Client: The target is VapC, a bacterial ribonuclease. Where does my antibody Fv sit on it?

Target sequence: MNVVDSSGWLEYFADGPNAQFFAGAIEATDKLLVPAISVAEVFKRVLQQRSEDEALQAVALMRQGTMVELDFSLALHAAKLGHELKLPLADSIILATARAHDATLFTQDSDFEGIEGVQFISKQP

Starting binder: VH: EVQLVQSGAEVKKPGSSVKVSCKASGGTRINYAASWVRQAPGQGLEWMGGINSKKDIINYAQKFQGRVTITADESTSTAYMELSSLRSEDTAVYYCARLFNNDGGLSYWSWGQGTLVTVSS VL: NFMLTQPHSVSESPGKTVTISCTRSSGDIIYMFLYWYQQRPGSAPTTVIYRDRPGDSGVPDRFSGSIDSSSNSASLTISGLKTEDEADYYCQSSDDYVYYRVFGGGTKLTVL

Structure prediction before any mutation:
């Protein structure tokens, strides 16, 4: 199972230098888990940078994976994990979601560098 | 291919300190995380502590709190473990394990060859 | 805090399949990072399973890992046993954090 954080989704949709790194995880939709918070982050960013039509198309593609909701147990676990790993709240929720489902997290966000269960690639200018 | 090379075996007197080094080479990206594990003769693996130098996170097993110091030097790709107030029961092989991270690859733990520390009077 | 419990020893004949268990005493194993290490006599441990995939290159496909949430346990399965698989096997997990790691007591595998 695979999880892609918002940095990876945005890179994929922008067809950026690292888009191919994320393409394998995103396009294997039968193995793709999508935390609901990533939908919010991607929608907001594409809305700001492009248009509502493009933002709706982006999240429609994200929905081809399996959506994962933030329930009470996962929320507590994410908060504790983020506290101990010094992660922002959104990143903590994404990482906790991946861990709860034995999934690999794909990212180019350096906050995840050196964390277990993460496939990290350096962002290119 | 990643190689973790630890410093050589040491013989120490009770009450002294030992500092073991663990240098990483051969990877494309230096990982910030290191873990120290020891194994007394005929015994199992015992976690001592670990570090994530990017996050400034350092943890020690409660048994070693106050006697162990773990540091890392990112410029030399070397992690260190120092154990003070040595006793005969600290005689063990000391392993470093490092979280190896190739850019774009999956992170996994790789182990050094081990360093025998013998504490005797 | 929690403990990981492994059988002290297991044995099986060459060519057969063996399963080594690792049971977590408290807390939910589903949130745990799980590693399996192999240690041959006189050698450093090597990572053979990282969650459900090989740790180091060269780990044979006959090594596999699994988690069973209903029994709060993990398993290392080795099929097609070879005499070279004779070693000590340790499970290891973190309590969801870099800060705290627990090893199982180890399991001696004998290939008869």
């Amino acid at each position: 199972m695979n999880v892609v954080d918002s940095s990876g989704w945005l890179e994929y949709f922008a067809d950026g230098p690292n888009a191919q790194f994320f393409a394998g995880a995103i396009e294997a939709t039968d193995k793709l888990l999508v935390p609901a918070i990533s939908v919010a982050e991607v929608f907001k960013r594409v809305l700001q940078q492009r248009s509502e039509d493009e933002a709706l198309q982006a999240v429609a593609l994200m929905r081809q994976g399996t959506m994962v909701e933030l329930d009470f147990s996962l929320a507590l676990h994410a908060a504790k994990l983020g506290h101990e790993l010094k992660l922002p709240l959104a990143d903590s929720i994404i990482l906790a979601t991946a861990r709860a489902h034995d999934a690999t997290l794909f990212t180019q966000d350096s906050d995840f560098e050196g964390i277990e269960g993460v496939q990290f690639i350096s962002k290119q200018p | 291919e990643v190689q973790l090379v630890q410093s050589g075996a040491e013989v120490k007197k009770p009450g002294s300190s030992v500092k073991v080094s663990c240098k990483a080479s051969g990877g494309t990206r230096i990982n910030y995380a290191a873990s120290w594990v020891r194994q007394a003769p005929g015994q199992g693996l015992e976690w001592m502590g670990g570090i994530n130098s990017k996050k400034d996170i350092i943890n020690y097993a409660q048994k070693f709190q106050g006697r162990v110091t773990i540091t890392a030097d990112e410029s030399t790709s070397t992690a260190y473990m120092e154990l003070s107030s040595l006793r005969s029961e600290d005689t063990a092989v000391y392993y470093c394990a490092r979280l190896f991270n190739n850019d774009g690859g999956l992170s996994y733990w790789s182990w050094g060859q081990g360093t025998l520390v013998t504490v005797s009077s | 805090n929690f403990m990981l419990t492994q059988p002290h020893s297991v044995s099986e004949s060459p060519g057969k399949t063996v399963t080594i268990s690792c049971t977590r005493s408290s807390g939910d194993i589903i949130y745990m990072f799980l590693y399996w290490y192999q240690q041959r006599p006189g050698s450093a441990p090597t990572t053979v399973i990282y969650r459900d995939r090989p740790g180091d290159s060269g780990v044979p496909d006959r090594f596999s890992g699994s988690i069973d949430s209903s029994s709060n346990s993990a398993s290392l399965t080795i099929s097609g046993l070879k005499t070279e698989d004779e070693a000590d096997y340790y499970c290891q997990s973190s309590d969801d954090y870099v800060y705290y790691r627990v090893f199982g007591g180890g399991t001696k595998l004998t290939v008869l």

Consultant: It covers a helical patch and the neighbouring strands and acidic loop near the C-terminus. Every gain, loss or tie I describe is a computed estimate rather than a measurement, as are the structures. Numbering is sequential along each chain. Binder residues are marked heavy or light, and all others belong to the target.

Client: Light Tyr31 rests against His77 and Ala100, while light Asp52 lies near Asp102. What happens to binding if we go with light Y31M and light D52S?

Consultant: It is predicted to improve, and both mutations carry forward. Light Met31 keeps those contacts and adds Ala96 and Arg99, while light Ser52 hydrogen-bonds to Asp102. A flexible hydrophobic side chain probably fits the helical patch better, and serine should relieve the repulsion between two acids. Since they changed together, neither can take the credit alone.

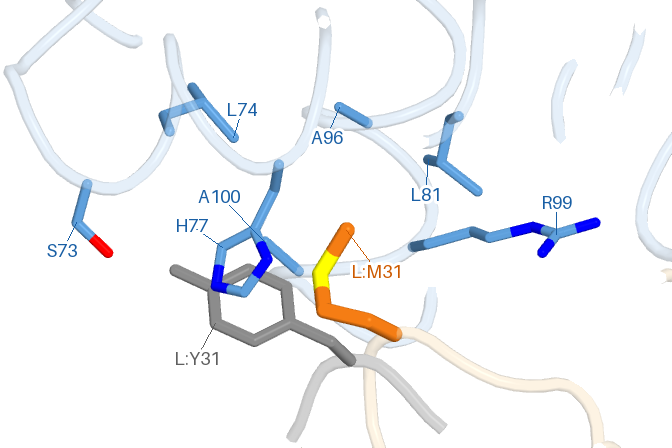
Light Y31M is shown near His77, Ala96, Arg99 and Ala100, with the old side chain gray, the new one orange and target residues blue. Dashes in these pictures mark polar contacts in a single prediction; only those that persist from model to model count as bonds in the text.

Client: Light Ser52 now has that bond to Asp102. Does the light S52T variant bind more tightly or more loosely than the best design so far?

Consultant: Neither; it is expected to bind about as well, so serine stays. Light Thr52 keeps the hydrogen bond and also presses against Asp102, and heavy Tyr32 picks up Glu113 and Gly114. A small, neutral side chain with a hydroxyl seems sufficient here.

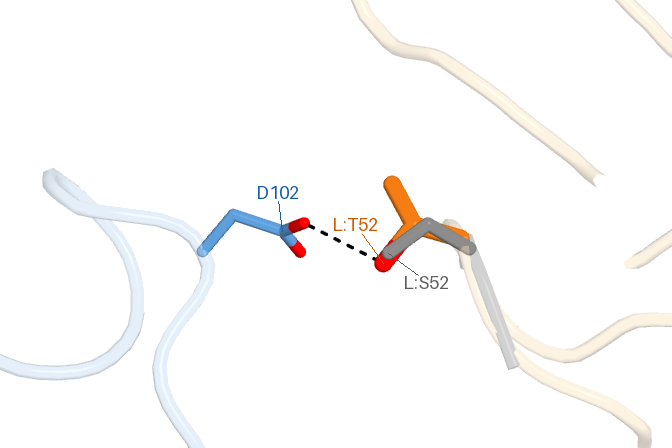
Light S52T is shown beside the target's Asp102.

Client: Light Asp28, in CDR-L1, only grazes His77. Could light D28A give a tighter hold?

Consultant: No, the modelled hold stays similar, and aspartate remains. Light Ala28 has no lasting contact with the target, and contacts elsewhere shift in both directions. The aspartate apparently contributes little in this design.

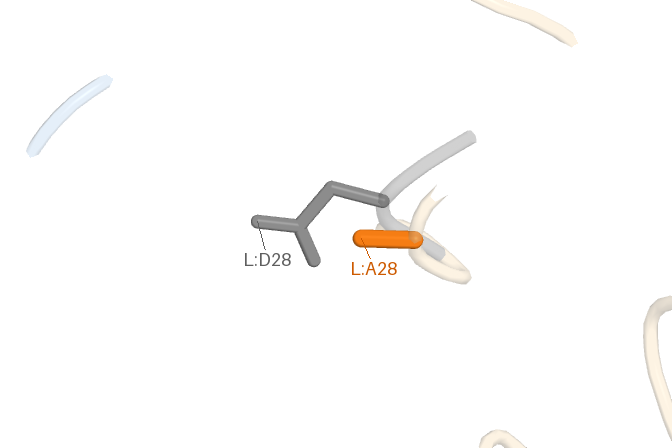
Light D28A is shown with the old binder laid onto the new pose and no target residue close enough to draw.

Client: Light Asp96, in CDR-L3, sits close to Glu84. What happens with light D96N?

Consultant: Predicted binding improves, and the mutation is kept. Light Asn96 lies against Lys80. Asparagine has nearly the shape of aspartate without its charge, so the likely benefit is the end of repulsion from Glu84.

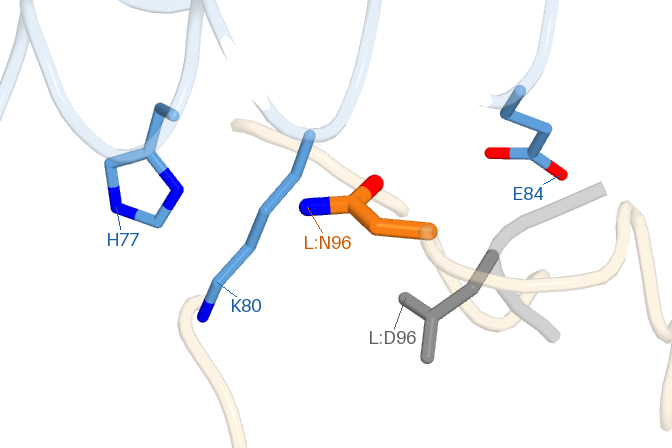
Light D96N is shown with the target's His77, Lys80 and Glu84.

Client: Heavy Asp103, in CDR-H3, touches Ile121 and hydrogen-bonds to both the backbone and side chain of Ser122. Is the heavy D103F variant tighter or looser?

Consultant: Far looser, by the prediction. Heavy Phe103 finds no stable contact, and neighbouring heavy Gly104 loses its backbone hydrogen bond with Phe120. A phenyl ring cannot replace the carboxylate's hydrogen bonds, and its bulk may pull the loop off the target's strand.

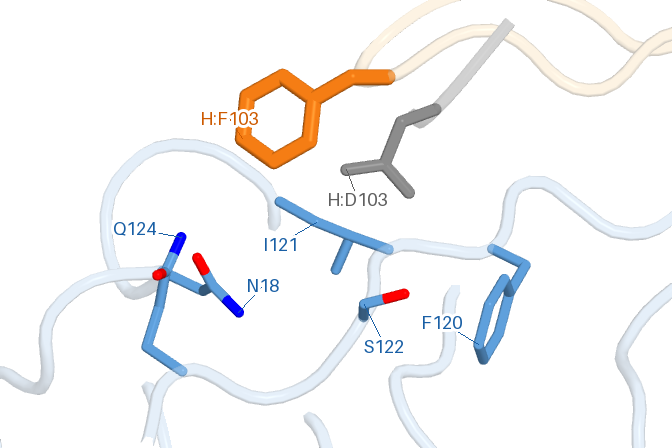
Heavy D103F is shown near the target's Phe120, Ile121 and Ser122.

Client: Heavy Leu106 lies across Gly117, Val118 and Gln119. Could heavy L106I strengthen the hold?

Consultant: No, the computed hold is much weaker. Heavy Ile106 reaches only Gln119, and light Tyr50 loses its contacts with Glu116 and Gly117. Isoleucine is the same size as leucine but branches nearer the backbone, which probably keeps it from lying along this stretch.

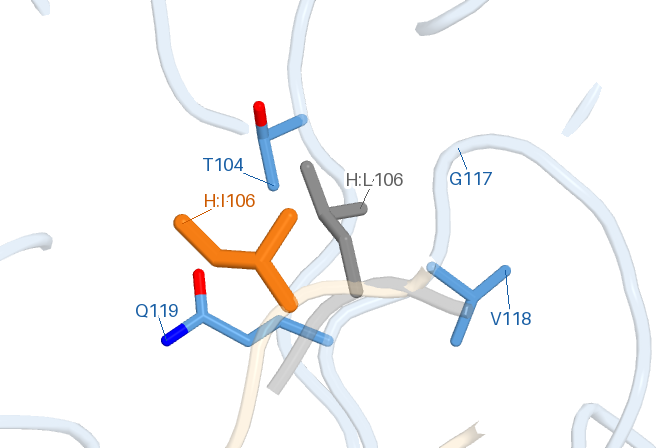
Heavy L106I is shown with the target's Thr104, Gly117, Val118 and Gln119.

Client: In the best design so far, light Phe33 makes no consistent contact with the target. What does light F33P do to binding?

Consultant: It improves in the model, so proline carries forward. Light Pro33 nestles against Arg99 and Glu116. Nearby, the backbone of light Met31 gains a hydrogen bond to Arg99, and light Ile30 reaches Asp102, although heavy Ile57 lets go of Leu85 and Lys86. The compact, rigid ring may let CDR-L1 settle closer to the target.

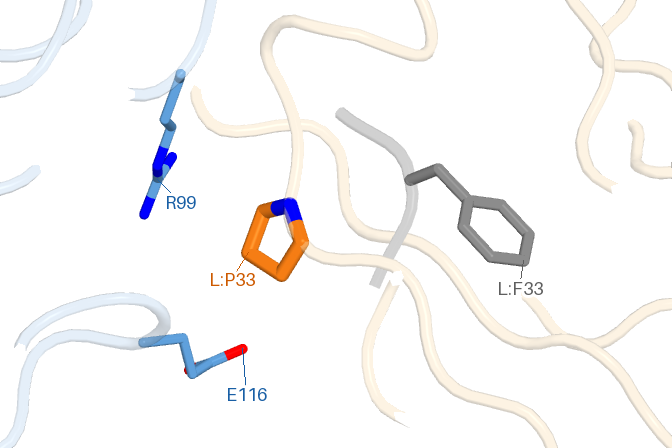
Light F33P is shown near the target's Arg99 and Glu116, with the old binder laid onto the new pose.

Client: Heavy Asp103 still holds Ile121 and Ser122, and light Asp28 now touches and hydrogen-bonds to His77. Does a variant with heavy D103S and light D28N bind more tightly or more loosely?

Consultant: More loosely, the prediction says, so both aspartates stay. Heavy Ser103 merely brushes Phe120 and Ile121, and light Asn28 hardly meets His77. Serine may be too short to reach Ser122, but both positions lose hydrogen bonds, so the cost cannot be assigned to either.

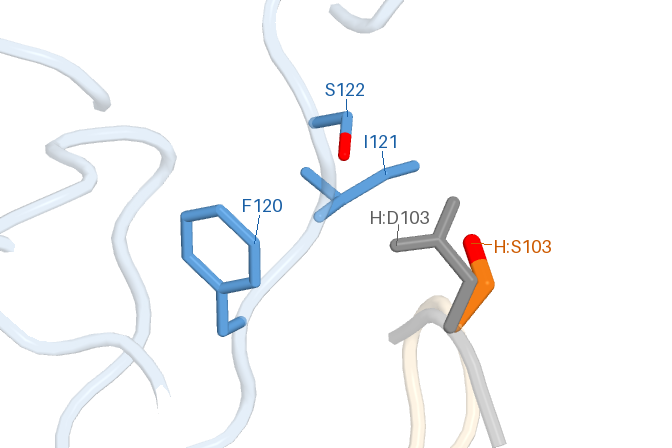
Heavy D103S is shown with the target's Phe120, Ile121 and Ser122.

Client: Heavy Ser107 has only glancing contact with Gly114, Ile115 and Val118. Could heavy S107L give a tighter hold?

Consultant: No, a looser one is expected. Heavy Leu107 makes backbone hydrogen bonds with Gly117 and Val118, but heavy Leu106 slips off Val118 and heavy Tyr32 loses its bond to Glu113. The larger side chain may shift the loop at its neighbours' expense, though the contacts do not settle this.

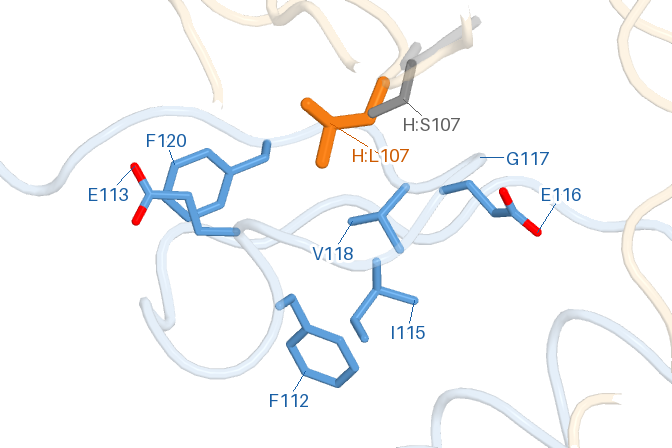
Heavy S107L is shown near the target's Glu113, Ile115, Gly117 and Val118.

Client: Light Pro33 sits against Arg99 and Glu116. What happens if we go with light P33W?

Consultant: Predicted binding gets much weaker. Light Trp33 touches Glu116 and Gly117 but not Arg99. Light Tyr50 loses its own contact with Glu116 and Gly117, and light Ile30 leaves Asp102. Both aromatic residues fare worse than proline here, which suggests that space or loop shape matters more than a broad surface.

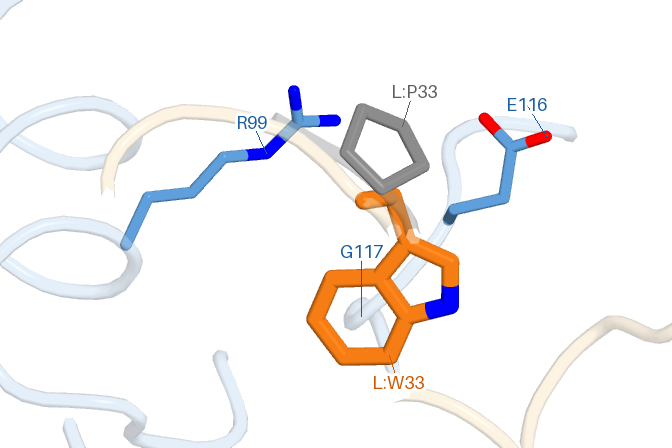
Light P33W is shown with the target's Arg99, Glu116 and Gly117.

Client: Light Arg51, in CDR-L2, forms a salt bridge with Asp102 and hydrogen-bonds to the backbone of Arg99. Does light R51Y bind more tightly or more loosely than the best design so far?

Consultant: Much more loosely, as modelled. Light Tyr51 leans on Asp102 but makes neither polar interaction. That acid appears to need a positive partner at this position, and a neutral ring is a poor substitute.

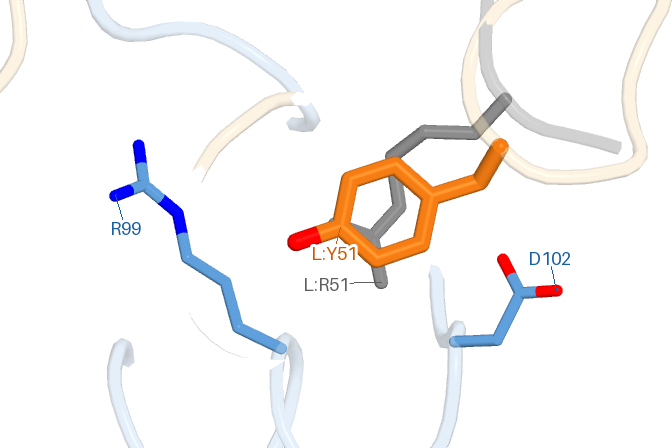
Light R51Y is shown beside the target's Arg99 and Asp102.

Client: Heavy Tyr32 hydrogen-bonds to Glu113 and lies against it and Gly114, while heavy Asp103 engages Ile121 and Ser122. Could heavy Y32K with heavy D103Y tighten the hold?

Consultant: No, the predicted hold is far looser. Neither new side chain stays in contact with the target, although lysine could in principle pair with Glu113. The backbone bond between heavy Gly104 and Phe120 also goes. That echoes heavy D103F, but either mutation could contribute to this loss.

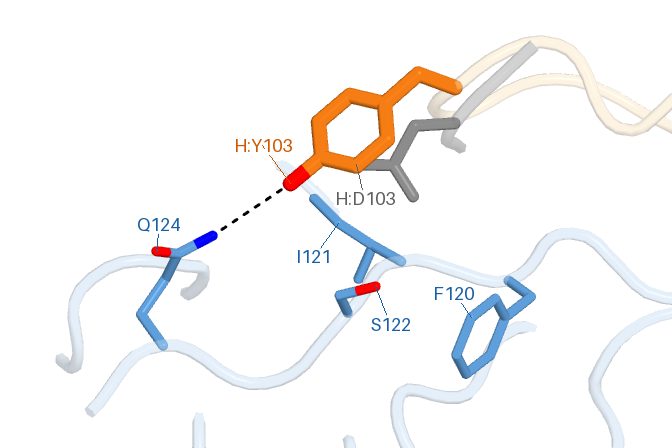
Heavy D103Y is shown near the target's Phe120, Ile121, Ser122 and Gln124.

Client: Light Arg53 forms a salt bridge with Asp102 and hydrogen-bonds to Thr104 and the backbones of Asp102 and Ala103. What happens if we combine light R53Q with heavy D103W, at the position holding Ile121 and Ser122?

Consultant: Binding is computed to weaken. Light Gln53 keeps only the Thr104 bond. Heavy Trp103 rests on Phe120 and Ser122 without hydrogen bonds, and heavy Tyr32 loses Glu113 and Gly114. The lost polar interactions probably outweigh the new packing, though the two mutations cannot be separated.

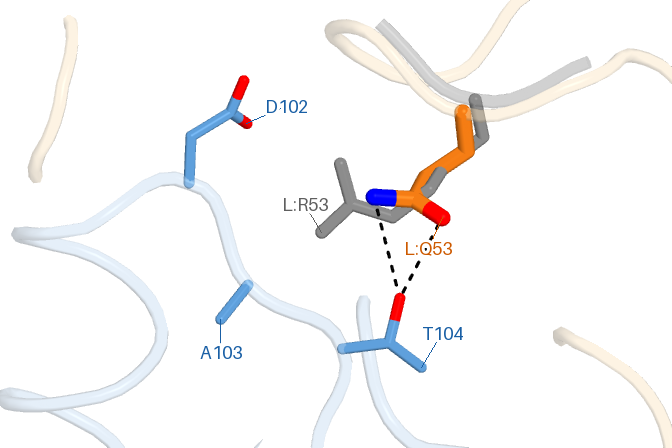
Light R53Q is shown with the target's Asp102, Ala103 and Thr104.

Client: Light Met31 fits among His77, Ala96, Arg99 and Ala100. Is the light M31D variant tighter or looser?

Consultant: Looser, in the prediction. Light Asp31 retains only His77, and light Asp28 loses its grip on that histidine. A short, charged side chain seems unable to cover a patch lined with alanines, even with Arg99 nearby.

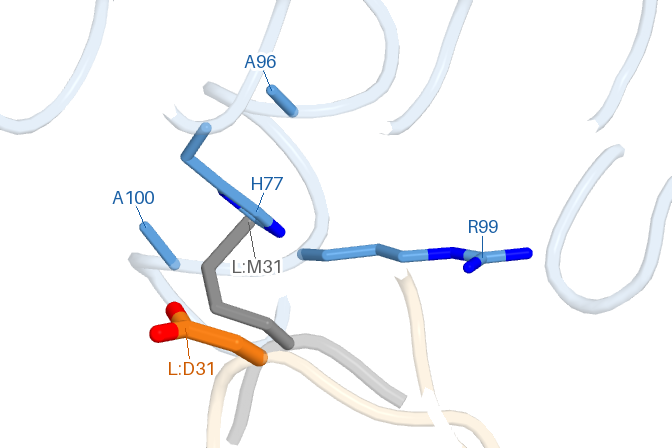
Light M31D is shown among the target's His77, Ala96, Arg99 and Ala100.

Client: Which design ranks highest overall?

Consultant: The one carrying light Y31M, F33P, D52S and D96N, with the heavy chain unchanged. It is predicted to bind far better than the start, and its interface is modelled with confidence.

Its sequence: VH: EVQLVQSGAEVKKPGSSVKVSCKASGGTRINYAASWVRQAPGQGLEWMGGINSKKDIINYAQKFQGRVTITADESTSTAYMELSSLRSEDTAVYYCARLFNNDGGLSYWSWGQGTLVTVSS VL: NFMLTQPHSVSESPGKTVTISCTRSSGDIIMMPLYWYQQRPGSAPTTVIYRSRPGDSGVPDRFSGSIDSSSNSASLTISGLKTEDEADYYCQSSDNYVYYRVFGGGTKLTVL

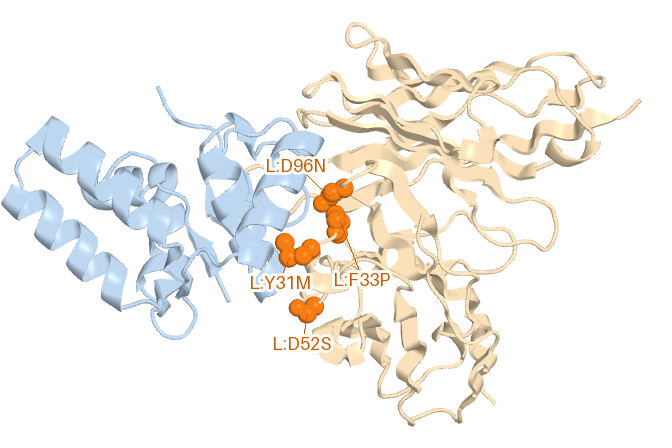
The whole final complex is shown with the target pale blue, the binder pale orange and the side chains that differ from the start as orange spheres.

Client: So what does this target want from a binder?

Consultant: On the light chain, the predictions favor a flexible hydrophobic residue at 31 for the helical patch and a compact proline at 33. Around Asp102, they favor arginine at light 51, probably also at light 53, and serine or threonine at light 52. Light 96 does better neutral beside Glu84.

On the heavy chain, they favor aspartate at 103 to hydrogen-bond with Ser122, leucine at 106 and a small residue at 107. Heavy Gly104 pairs with the backbone of Phe120, heavy Tyr32 and heavy Lys54 engage Glu113, and light Arg101 bridges to Glu116, though no variant isolates those roles.

The predictions argue against acids facing Asp102 or Glu84, aspartate at light 31, aromatic rings at light 33, light 51 or heavy 103, and branching near the backbone at heavy 106.